# Shaping a nanobody against a DUF3846 domain-containing protein

The surface covered by this nanobody had two chemical characters: a hydrophobic patch of aliphatic and tryptophan side chains, and an acidic stretch beside it. It belonged to a DUF3846 domain-containing protein from Faecalibacillus.

Target sequence: MKILIKHPETKPEELEILKLDLQNLSALLECWDIEVIKRPPFDELDIIILADGDGKLRDKQYNFEMWHGGIDKTVLVGTVLFVGINKQDQWIGLSNEQINFVKESFK

Starting nanobody (VHH): QVQLQESGGGLVQPGGSLRLSCAASGSIAGYNNVGWYRQAPGKQREPVAISIDGRYALYAEPVKGRFTISRDNAQNKVYLQMNSLKPEDTAVYYCWLRNRALAEESWGQGTQVTVSS

Backbone model:
Amino acid sequence: MKILIKHPETKPEELEILKLDLQNLSALLECWDIEVIKRPPFDELDIIILADGDGKLRDKQYNFEMWHGGIDKTVLVGTVLFVGINKQDQWIGLSNEQINFVKESFK
Amino acid sequence: QVQLQESGGGLVQPGGSLRLSCAASGSIAGYNNVGWYRQAPGKQREPVAISIDGRYALYAEPVKGRFTISRDNAQNKVYLQMNSLKPEDTAVYYCWLRNRALAEESWGQGTQVTVSS
């Protein structure tokens, strides 16, 4: 299945992964405490963001921020993943349309 | 921070089942993630199952489809249902809670699971 990985100071990159299991995701995110961010604009397209839940405590590098309106924002640090989600809350690969949306968001 | 105590471990034959329980000394409703880790003799502690935000579950590949994590916030308990047990599942199993807002985590004392003839 295809997902997107985004490191600080880089654009999102396509990554082919066999399985969205605990070992693979923990290795990519460099953490065991995985955080799920399900917020606009990405959640409106069934895209979630996975991040290190302790990234700020570990002083990981600033990656990007998302604005949700007014002063409401989410700041992400360290490496993050973009993955798809279905109506059963299962994590799945990204469609080409979802990939294009994420890449367009970081032009 | 709450105190955790595991129970339900023991000796079981290959192909058997066990249900681990983790009792918390206080409310677990504020804990973002709950999980189970295991440590086999001579190995490092490794994650087995994590429940994220009470909504998502992730499993280590060797246990996927055989183990199920669940939580009961009303009883302040976390469970691990272990089916189709294999000798490779032999380890001490620890429950774990994480509250990211308070930068707190809690570990249980561990319960021994032995899968052998």

All structures and outcomes here were computed from models of the interface, and none was measured. Residues are numbered sequentially along each chain, without an antibody numbering scheme.

At the start, the binder's CDR2 laid Ile50, Ile52, Tyr56 and Leu58 over a patch that included target Leu22, Ile34, Val36 and Trp91. Binder Asn33 of CDR1 and Trp96, Arg98 and Arg100 of CDR3 gathered around target Asp33. Each round changed the template, meaning the best binder so far, and was compared with it.

## Round 1: Ala103 to Gly

The binder was modified through Ala103 to Gly, and its predicted affinity held steady. This CDR3 residue only grazed target Leu57 with or without its methyl group, which suggested that the methyl contributed little. The template kept Ala103.

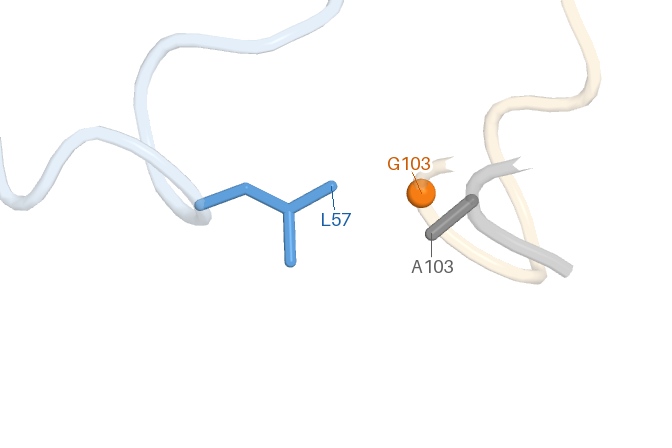
Ala103 to Gly beside target Leu57, with the old side chain in gray, the new in orange and the target's residues in blue. Throughout, dashed lines are the polar contacts of just the one model drawn; the discussion ignores those that don't recur across predictions.

## Round 2: Ile50 to Leu, Arg55 to Asn, Tyr56 to Trp

Together, Ile50 to Leu, Arg55 to Asn and Tyr56 to Trp appeared to improve predicted binding. Leu50 kept the contact with target Leu22 and also reached Ile34. Asn55 made no lasting contact, giving up arginine's salt bridge to target Asp89 but also removing a positive charge near target Lys38. Trp56 covered target Val36, Ile85 and Trp91 as tyrosine had, and hydrogen-bonded to the backbone of Asp89.

Better packing, less repulsion and the hydrogen bond could each have contributed. All three CDR2 changes were carried forward.

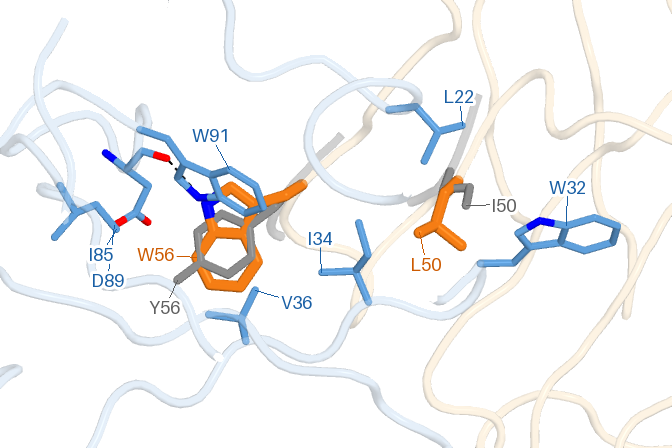
Tyr56 to Trp and Ile50 to Leu among target Leu22, Ile34, Val36, Ile85, Asp89 and Trp91.

## Round 3: Tyr59 to Arg

The Tyr59 to Arg change badly hurt predicted binding. This CDR2 position kept its main-chain hydrogen bond with target Leu22, although binder Arg98 stopped resting against target Asp33. The contacts did not explain so large a loss. Tyr59 stayed.

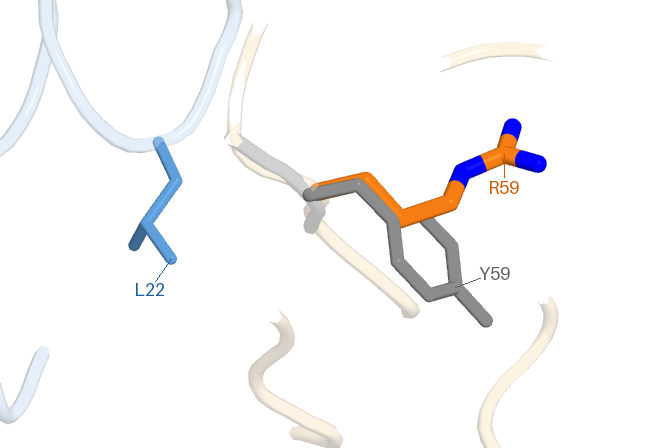
Tyr59 to Arg next to target Leu22.

## Round 4: Leu50 to Ile, Asp53 to Gly, Trp56 to Tyr

Leu50 to Ile, Asp53 to Gly and Trp56 to Tyr were expected to weaken the complex greatly. The variant could not be placed reliably on the target and was dropped. Ile50 and Tyr56 had both made contacts in the starting design, so one possibility was that glycine loosened CDR2, but its effect was not isolated.

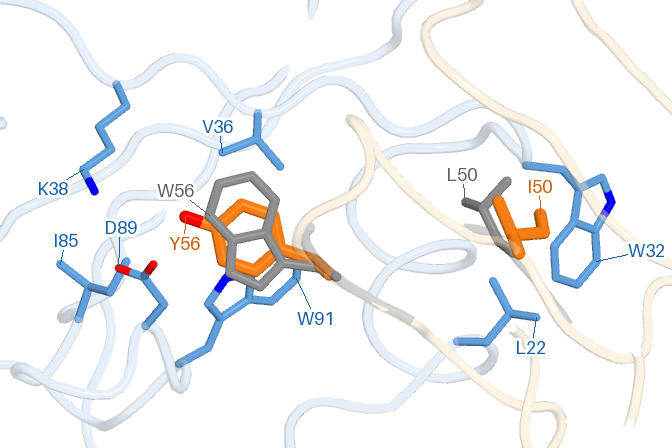
Trp56 to Tyr and Leu50 to Ile with target Leu22, Val36, Ile85, Asp89 and Trp91.

## Round 5: Trp96 to Arg

With Trp96 to Arg in CDR3, the binder's predicted affinity rose. Tryptophan had simply leaned on target Asp33, whereas arginine formed salt bridges with target Asp33 and Asp54. A positive side chain probably suited these carboxylates better than a neutral ring.

Nearby, binder Asn33 and Leu50 settled against target Asp33, and binder Tyr37 hydrogen-bonded to the backbone of target Trp32. In exchange, binder Leu58 left target Leu25, and binder Arg98 lost its bridge to target Asp33. Arg96 entered the template.

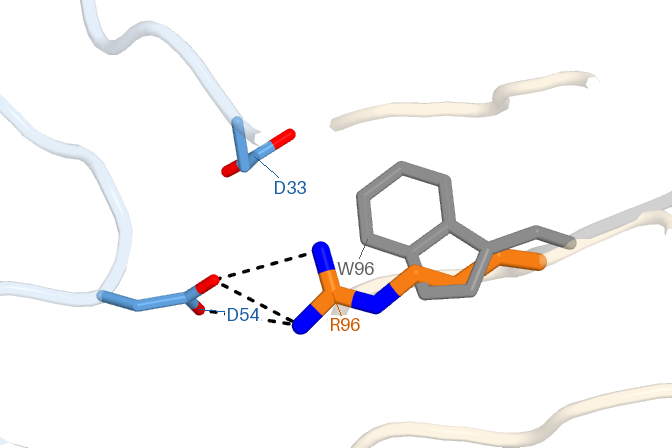
Trp96 to Arg beside target Asp33 and Asp54.

## Round 6: Asn33 to His, Leu50 to Phe, Leu58 to Phe

Asn33 to His, Leu50 to Phe and Leu58 to Phe appeared to impair modelled binding severely, and no dependable arrangement of the complex emerged. Binder Asn33 had hydrogen-bonded to target Asp33 and Ile34, and both leucines had touched target Leu22. Three rings may have crowded this area, though none could be blamed individually. The template stood.

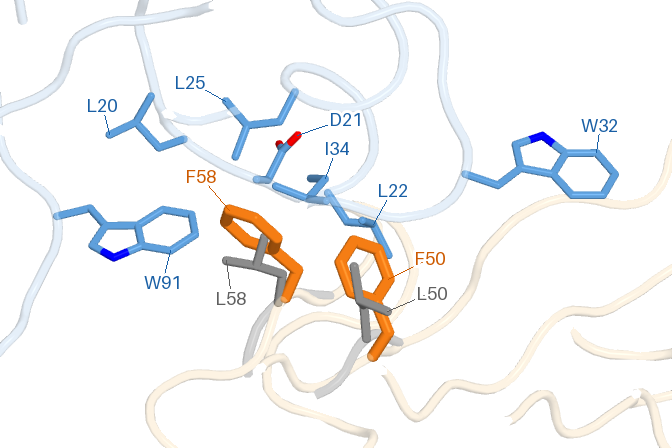
Leu58 to Phe and Leu50 to Phe, overlaid on the template's pose, near target Leu22, Leu25, Ile34 and Trp91.

## Round 7: Leu58 to Met, Tyr59 to Leu, Arg96 to Glu

The combination of Leu58 to Met, Tyr59 to Leu and Arg96 to Glu sharply hurt predicted binding. The binder shifted, with Met58 leaving target Trp91 to lie against Leu22, Gln23, Ser26 and Trp32. Leu59 lacked the main-chain bond to target Leu22, and Glu96 replaced arginine's salt bridges with a negative charge near target Asp33. Repulsion was a plausible contributor, and none of the changes was kept.

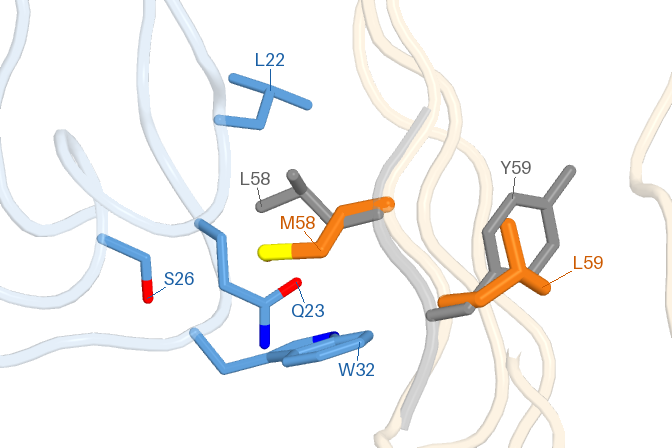
Leu58 to Met and Tyr59 to Leu near target Leu22, Gln23, Ser26 and Trp32, with the old binder overlaid on the new pose.

## Round 8: Asp53 to Glu

Asp53 to Glu was expected to weaken the complex. The CDR2 aspartate had only brushed target Val36, and glutamate found no stable partner. Since the charge was unchanged, side-chain length or loop shape may have mattered, but the contacts gave no clear cause. Asp53 remained.

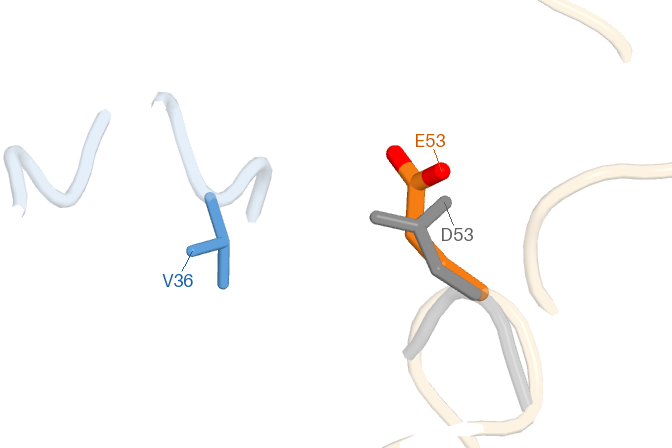
Asp53 to Glu near target Val36.

## Round 9: Ile52 to Tyr

The binder was altered through Ile52 to Tyr, and its computed affinity fell steeply. Isoleucine had nestled against target Ile34, Val36 and Trp91. Tyrosine kept the latter two but traded packing with Ile34 for a hydrogen bond to its backbone. Binder Tyr37 moved from target Trp32 to Asp33, and binder Asp53 gained a salt bridge to target Lys38. The new polar contacts apparently could not make up for a disturbed fit, and Ile52 stayed.

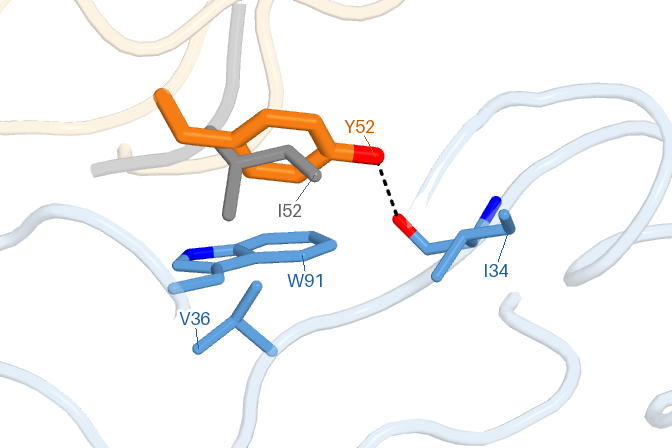
Ile52 to Tyr with target Ile34, Val36 and Trp91, the old binder superimposed on the new pose.

## Round 10: Leu50 to Ser, Leu58 to Ile, Arg96 to Thr

Leu50 to Ser, Leu58 to Ile and Arg96 to Thr appeared to impair predicted binding greatly. Ser50 still met target Leu22 but no longer Asp33 or Ile34, and Thr96 had no consistent contact in place of the salt bridges. Ile58 added target Asp21 and Leu25 to its neighbours. The shorter side chains at 50 and 96 may have cost more than this offered, and the variant was discarded.

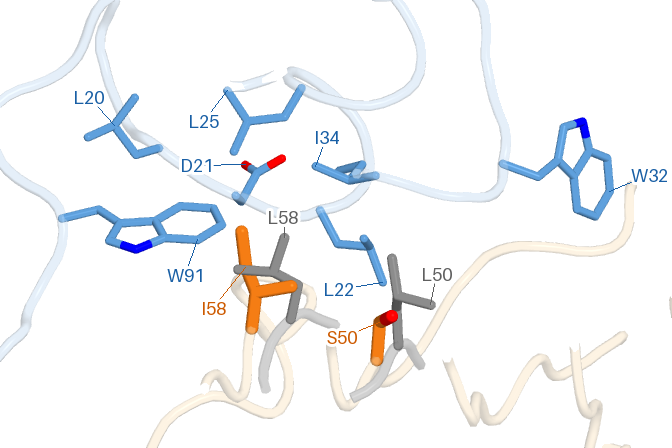
Leu58 to Ile and Leu50 to Ser among target Asp21, Leu22, Leu25, Ile34 and Trp91.

## Round 11: Asp53 to Ile

The Asp53 to Ile change hurt modelled binding heavily. The faint contact with target Val36 disappeared, while binder Trp56 and Leu58 picked up target Ile85 and Leu25, respectively. These contacts did not account for the loss. As with glutamate, a role for aspartate in shaping the loop was possible, and the template retained it.

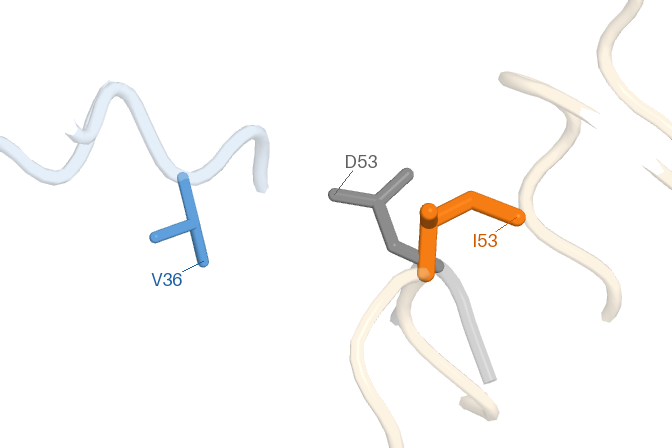
Asp53 to Ile near target Val36.

## Round 12: Asn33 to Val, Leu58 to Trp, Arg100 to Thr

Asn33 to Val, Leu58 to Trp and Arg100 to Thr were expected to leave the complex far weaker, and no trustworthy binding geometry was found. Valine lacked asparagine's hydrogen-bonding amide, tryptophan needed more room than leucine, and threonine could not replace the salt bridges from CDR3's Arg100 to target Asp33 and Glu35. Any of these could have mattered. The template was unchanged.

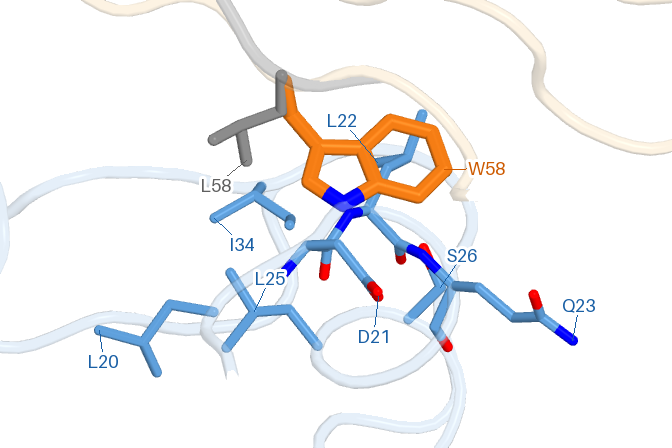
Leu58 to Trp, overlaid on the template's pose, near target Leu22, Gln23, Leu25 and Ile34.

## Round 13: Leu58 to Ala

When the binder received Leu58 to Ala, its predicted affinity dropped sharply. Leucine had spanned target Leu22 and Trp91, but alanine reached only Leu22. Binder Trp56 gained contact with target Ile85, seemingly without compensating. This single change suggested that position 58 needed enough hydrophobic length to bridge the patch, and Leu58 was kept.

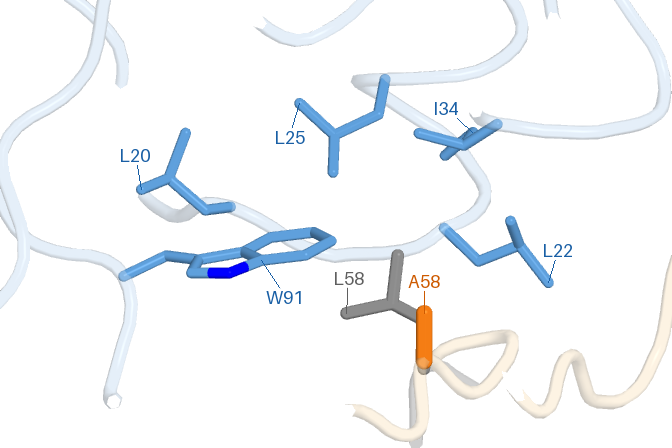
Leu58 to Ala among target Leu20, Leu22, Leu25, Ile34 and Trp91.

## Round 14: Ile52 to Leu

Ile52 to Leu appeared to impair computed binding severely. Leucine touched the same target residues, Ile34, Val36 and Trp91, while binder Leu50 lost target Asp33 and binder Arg98 gained target Leu57. These small differences hardly explained the result. Taken with tyrosine's outcome, it hinted that the site preferred isoleucine's beta-branched shape. Ile52 remained.

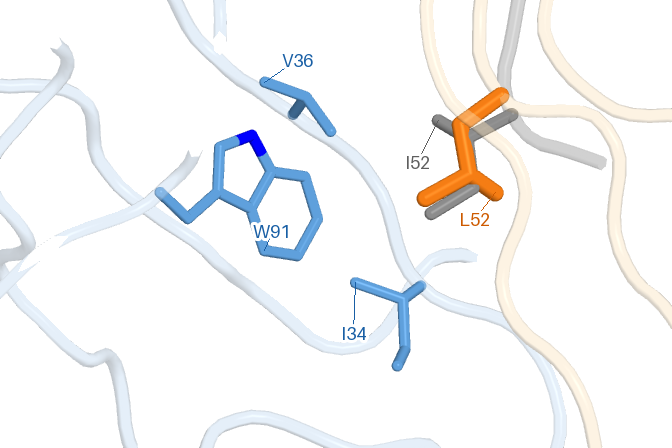
Ile52 to Leu against target Ile34, Val36 and Trp91.

## Round 15: Trp56 to Leu

The Trp56 to Leu change greatly hurt predicted binding. Leucine held on to target Trp91 but lost both Val36 and the hydrogen bond to the Asp89 backbone. Binder Arg96 also lost its bridge to target Asp33. The indole's broad face and hydrogen-bond donor were probably beyond what a smaller aliphatic group could replace, and Trp56 stayed.

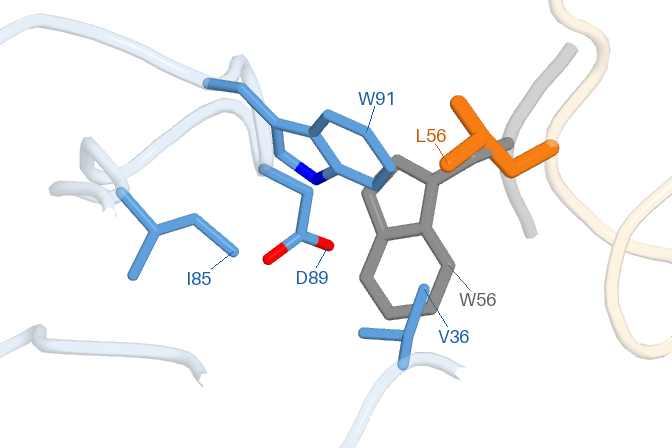
Trp56 to Leu with target Val36, Ile85, Asp89 and Trp91.

## Round 16: Asp53 to Thr, Trp56 to Asp, Leu58 to Met

Asp53 to Thr, Trp56 to Asp and Leu58 to Met were expected to weaken the complex drastically. The binder's placement was too uncertain to read contacts from. Asp56 would have put a carboxylate by hydrophobic residues and target Asp89, a likely penalty, although the other changes may have shared in the loss. None was adopted.

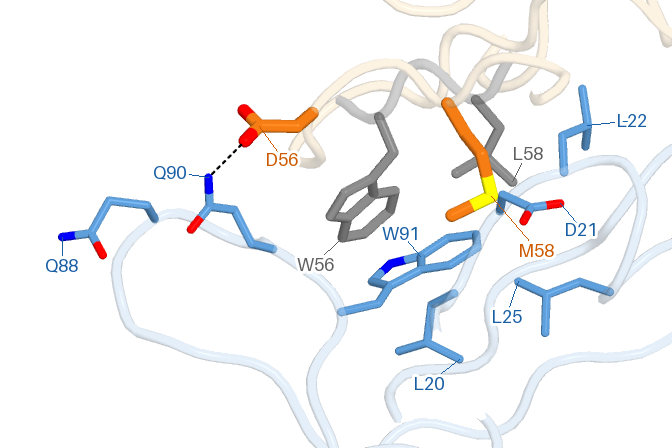
Leu58 to Met and Trp56 to Asp, overlaid on the template's pose, near target Leu22, Leu25, Gln88, Gln90 and Trp91.

## Round 17: Asn33 to Thr, Leu50 to Val, Arg100 to Glu

The binder was modified through Asn33 to Thr, Leu50 to Val and Arg100 to Glu, and its predicted affinity plunged, with no credible docked position. Glu100 reversed a charge that had paired with target Asp33 and Glu35, and the shorter Thr33 and Val50 might have fallen short of target Ile34. These possible causes could not be separated, and the template stood.

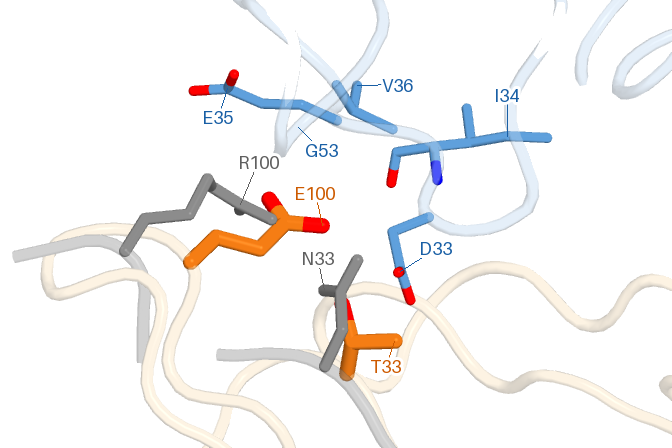
Arg100 to Glu and Asn33 to Thr with target Asp33, Ile34, Glu35, Val36 and Gly53.

## Round 18: Leu50 to Phe, Arg96 to Tyr, Arg100 to Ser

Leu50 to Phe, Arg96 to Tyr and Arg100 to Ser appeared to impair modelled binding profoundly, leaving the binding mode unresolved. The variant lacked the arginines that had bridged to target Asp33, Glu35 and Asp54, and carried a ring where leucine had met target Leu22 and Ile34. Lost charge pairing and crowding were both plausible. It was set aside.

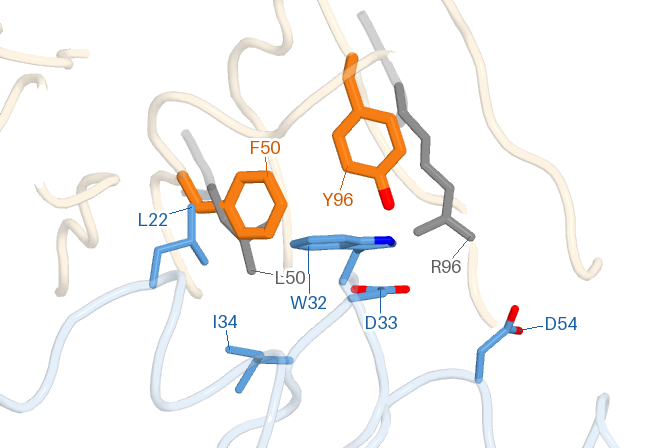
Leu50 to Phe and Arg96 to Tyr with target Leu22, Trp32, Asp33, Ile34 and Asp54.

## Round 19: Asn33 to Tyr

The Asn33 to Tyr change badly hurt predicted binding. Tyrosine lay along target Asp33, Ile34 and Glu35 without asparagine's hydrogen bonds to Asp33 and the Ile34 backbone. Binder Leu50 lost its contacts with those two residues, and binder Tyr37 lost its bond to target Trp32. The ring probably disrupted a close polar fit, and Asn33 was retained.

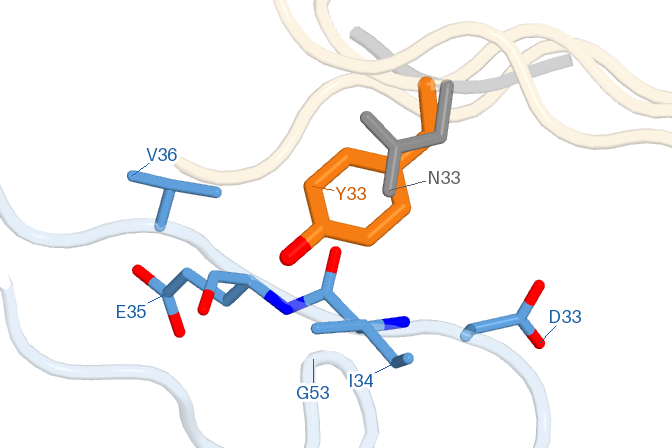
Asn33 to Tyr beside target Asp33, Ile34, Glu35, Val36 and Gly53.

## The resulting design

The best design was the template from round 5, carrying Ile50 to Leu, Arg55 to Asn, Tyr56 to Trp and Trp96 to Arg. It was predicted to bind far better than the starting nanobody, and its interface was modelled with confidence.

Final sequence: QVQLQESGGGLVQPGGSLRLSCAASGSIAGYNNVGWYRQAPGKQREPVALSIDGNWALYAEPVKGRFTISRDNAQNKVYLQMNSLKPEDTAVYYCRLRNRALAEESWGQGTQVTVSS

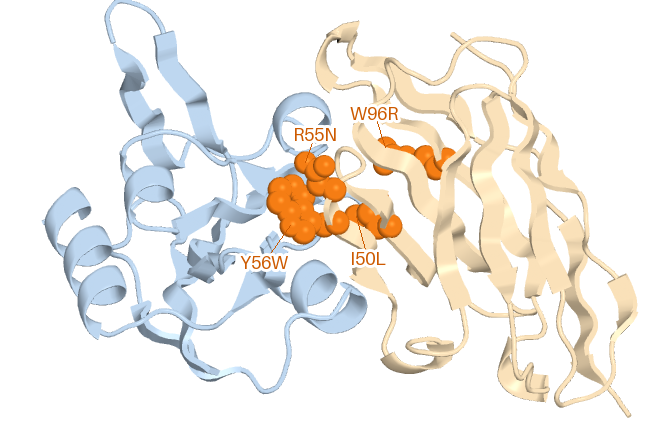
The whole final complex, with the target in pale blue, the binder in pale orange and side chains that differ from the start as orange spheres.

## What this target wants from a binder

Over target Leu22, Ile34, Val36 and Trp91, the predictions favored closely fitted hydrophobic side chains in CDR2: beta-branched Ile52, broad Trp56 with its bond to the target's Asp89 backbone, and Leu58 spanning the patch. Binder Leu50 belonged to this group, though it was never changed alone.

Facing target Asp33, Glu35 and Asp54, they favored positive charge from binder Arg96, Arg98 and Arg100, with direct evidence only for Arg96, alongside the compact, hydrogen-bonding Asn33. The binder's framework residues Tyr37, Arg45 and Trp107 completed the interface around target Trp32.

The predictions disfavored acidic replacements facing the acidic stretch, tyrosine at binder positions 33 or 52, and smaller side chains at 56 or 58. They also favored keeping binder Asp53 and Tyr59, for reasons the contacts left unclear. Even changes as conservative as Ile52 to Leu and Asp53 to Glu lowered predicted affinity.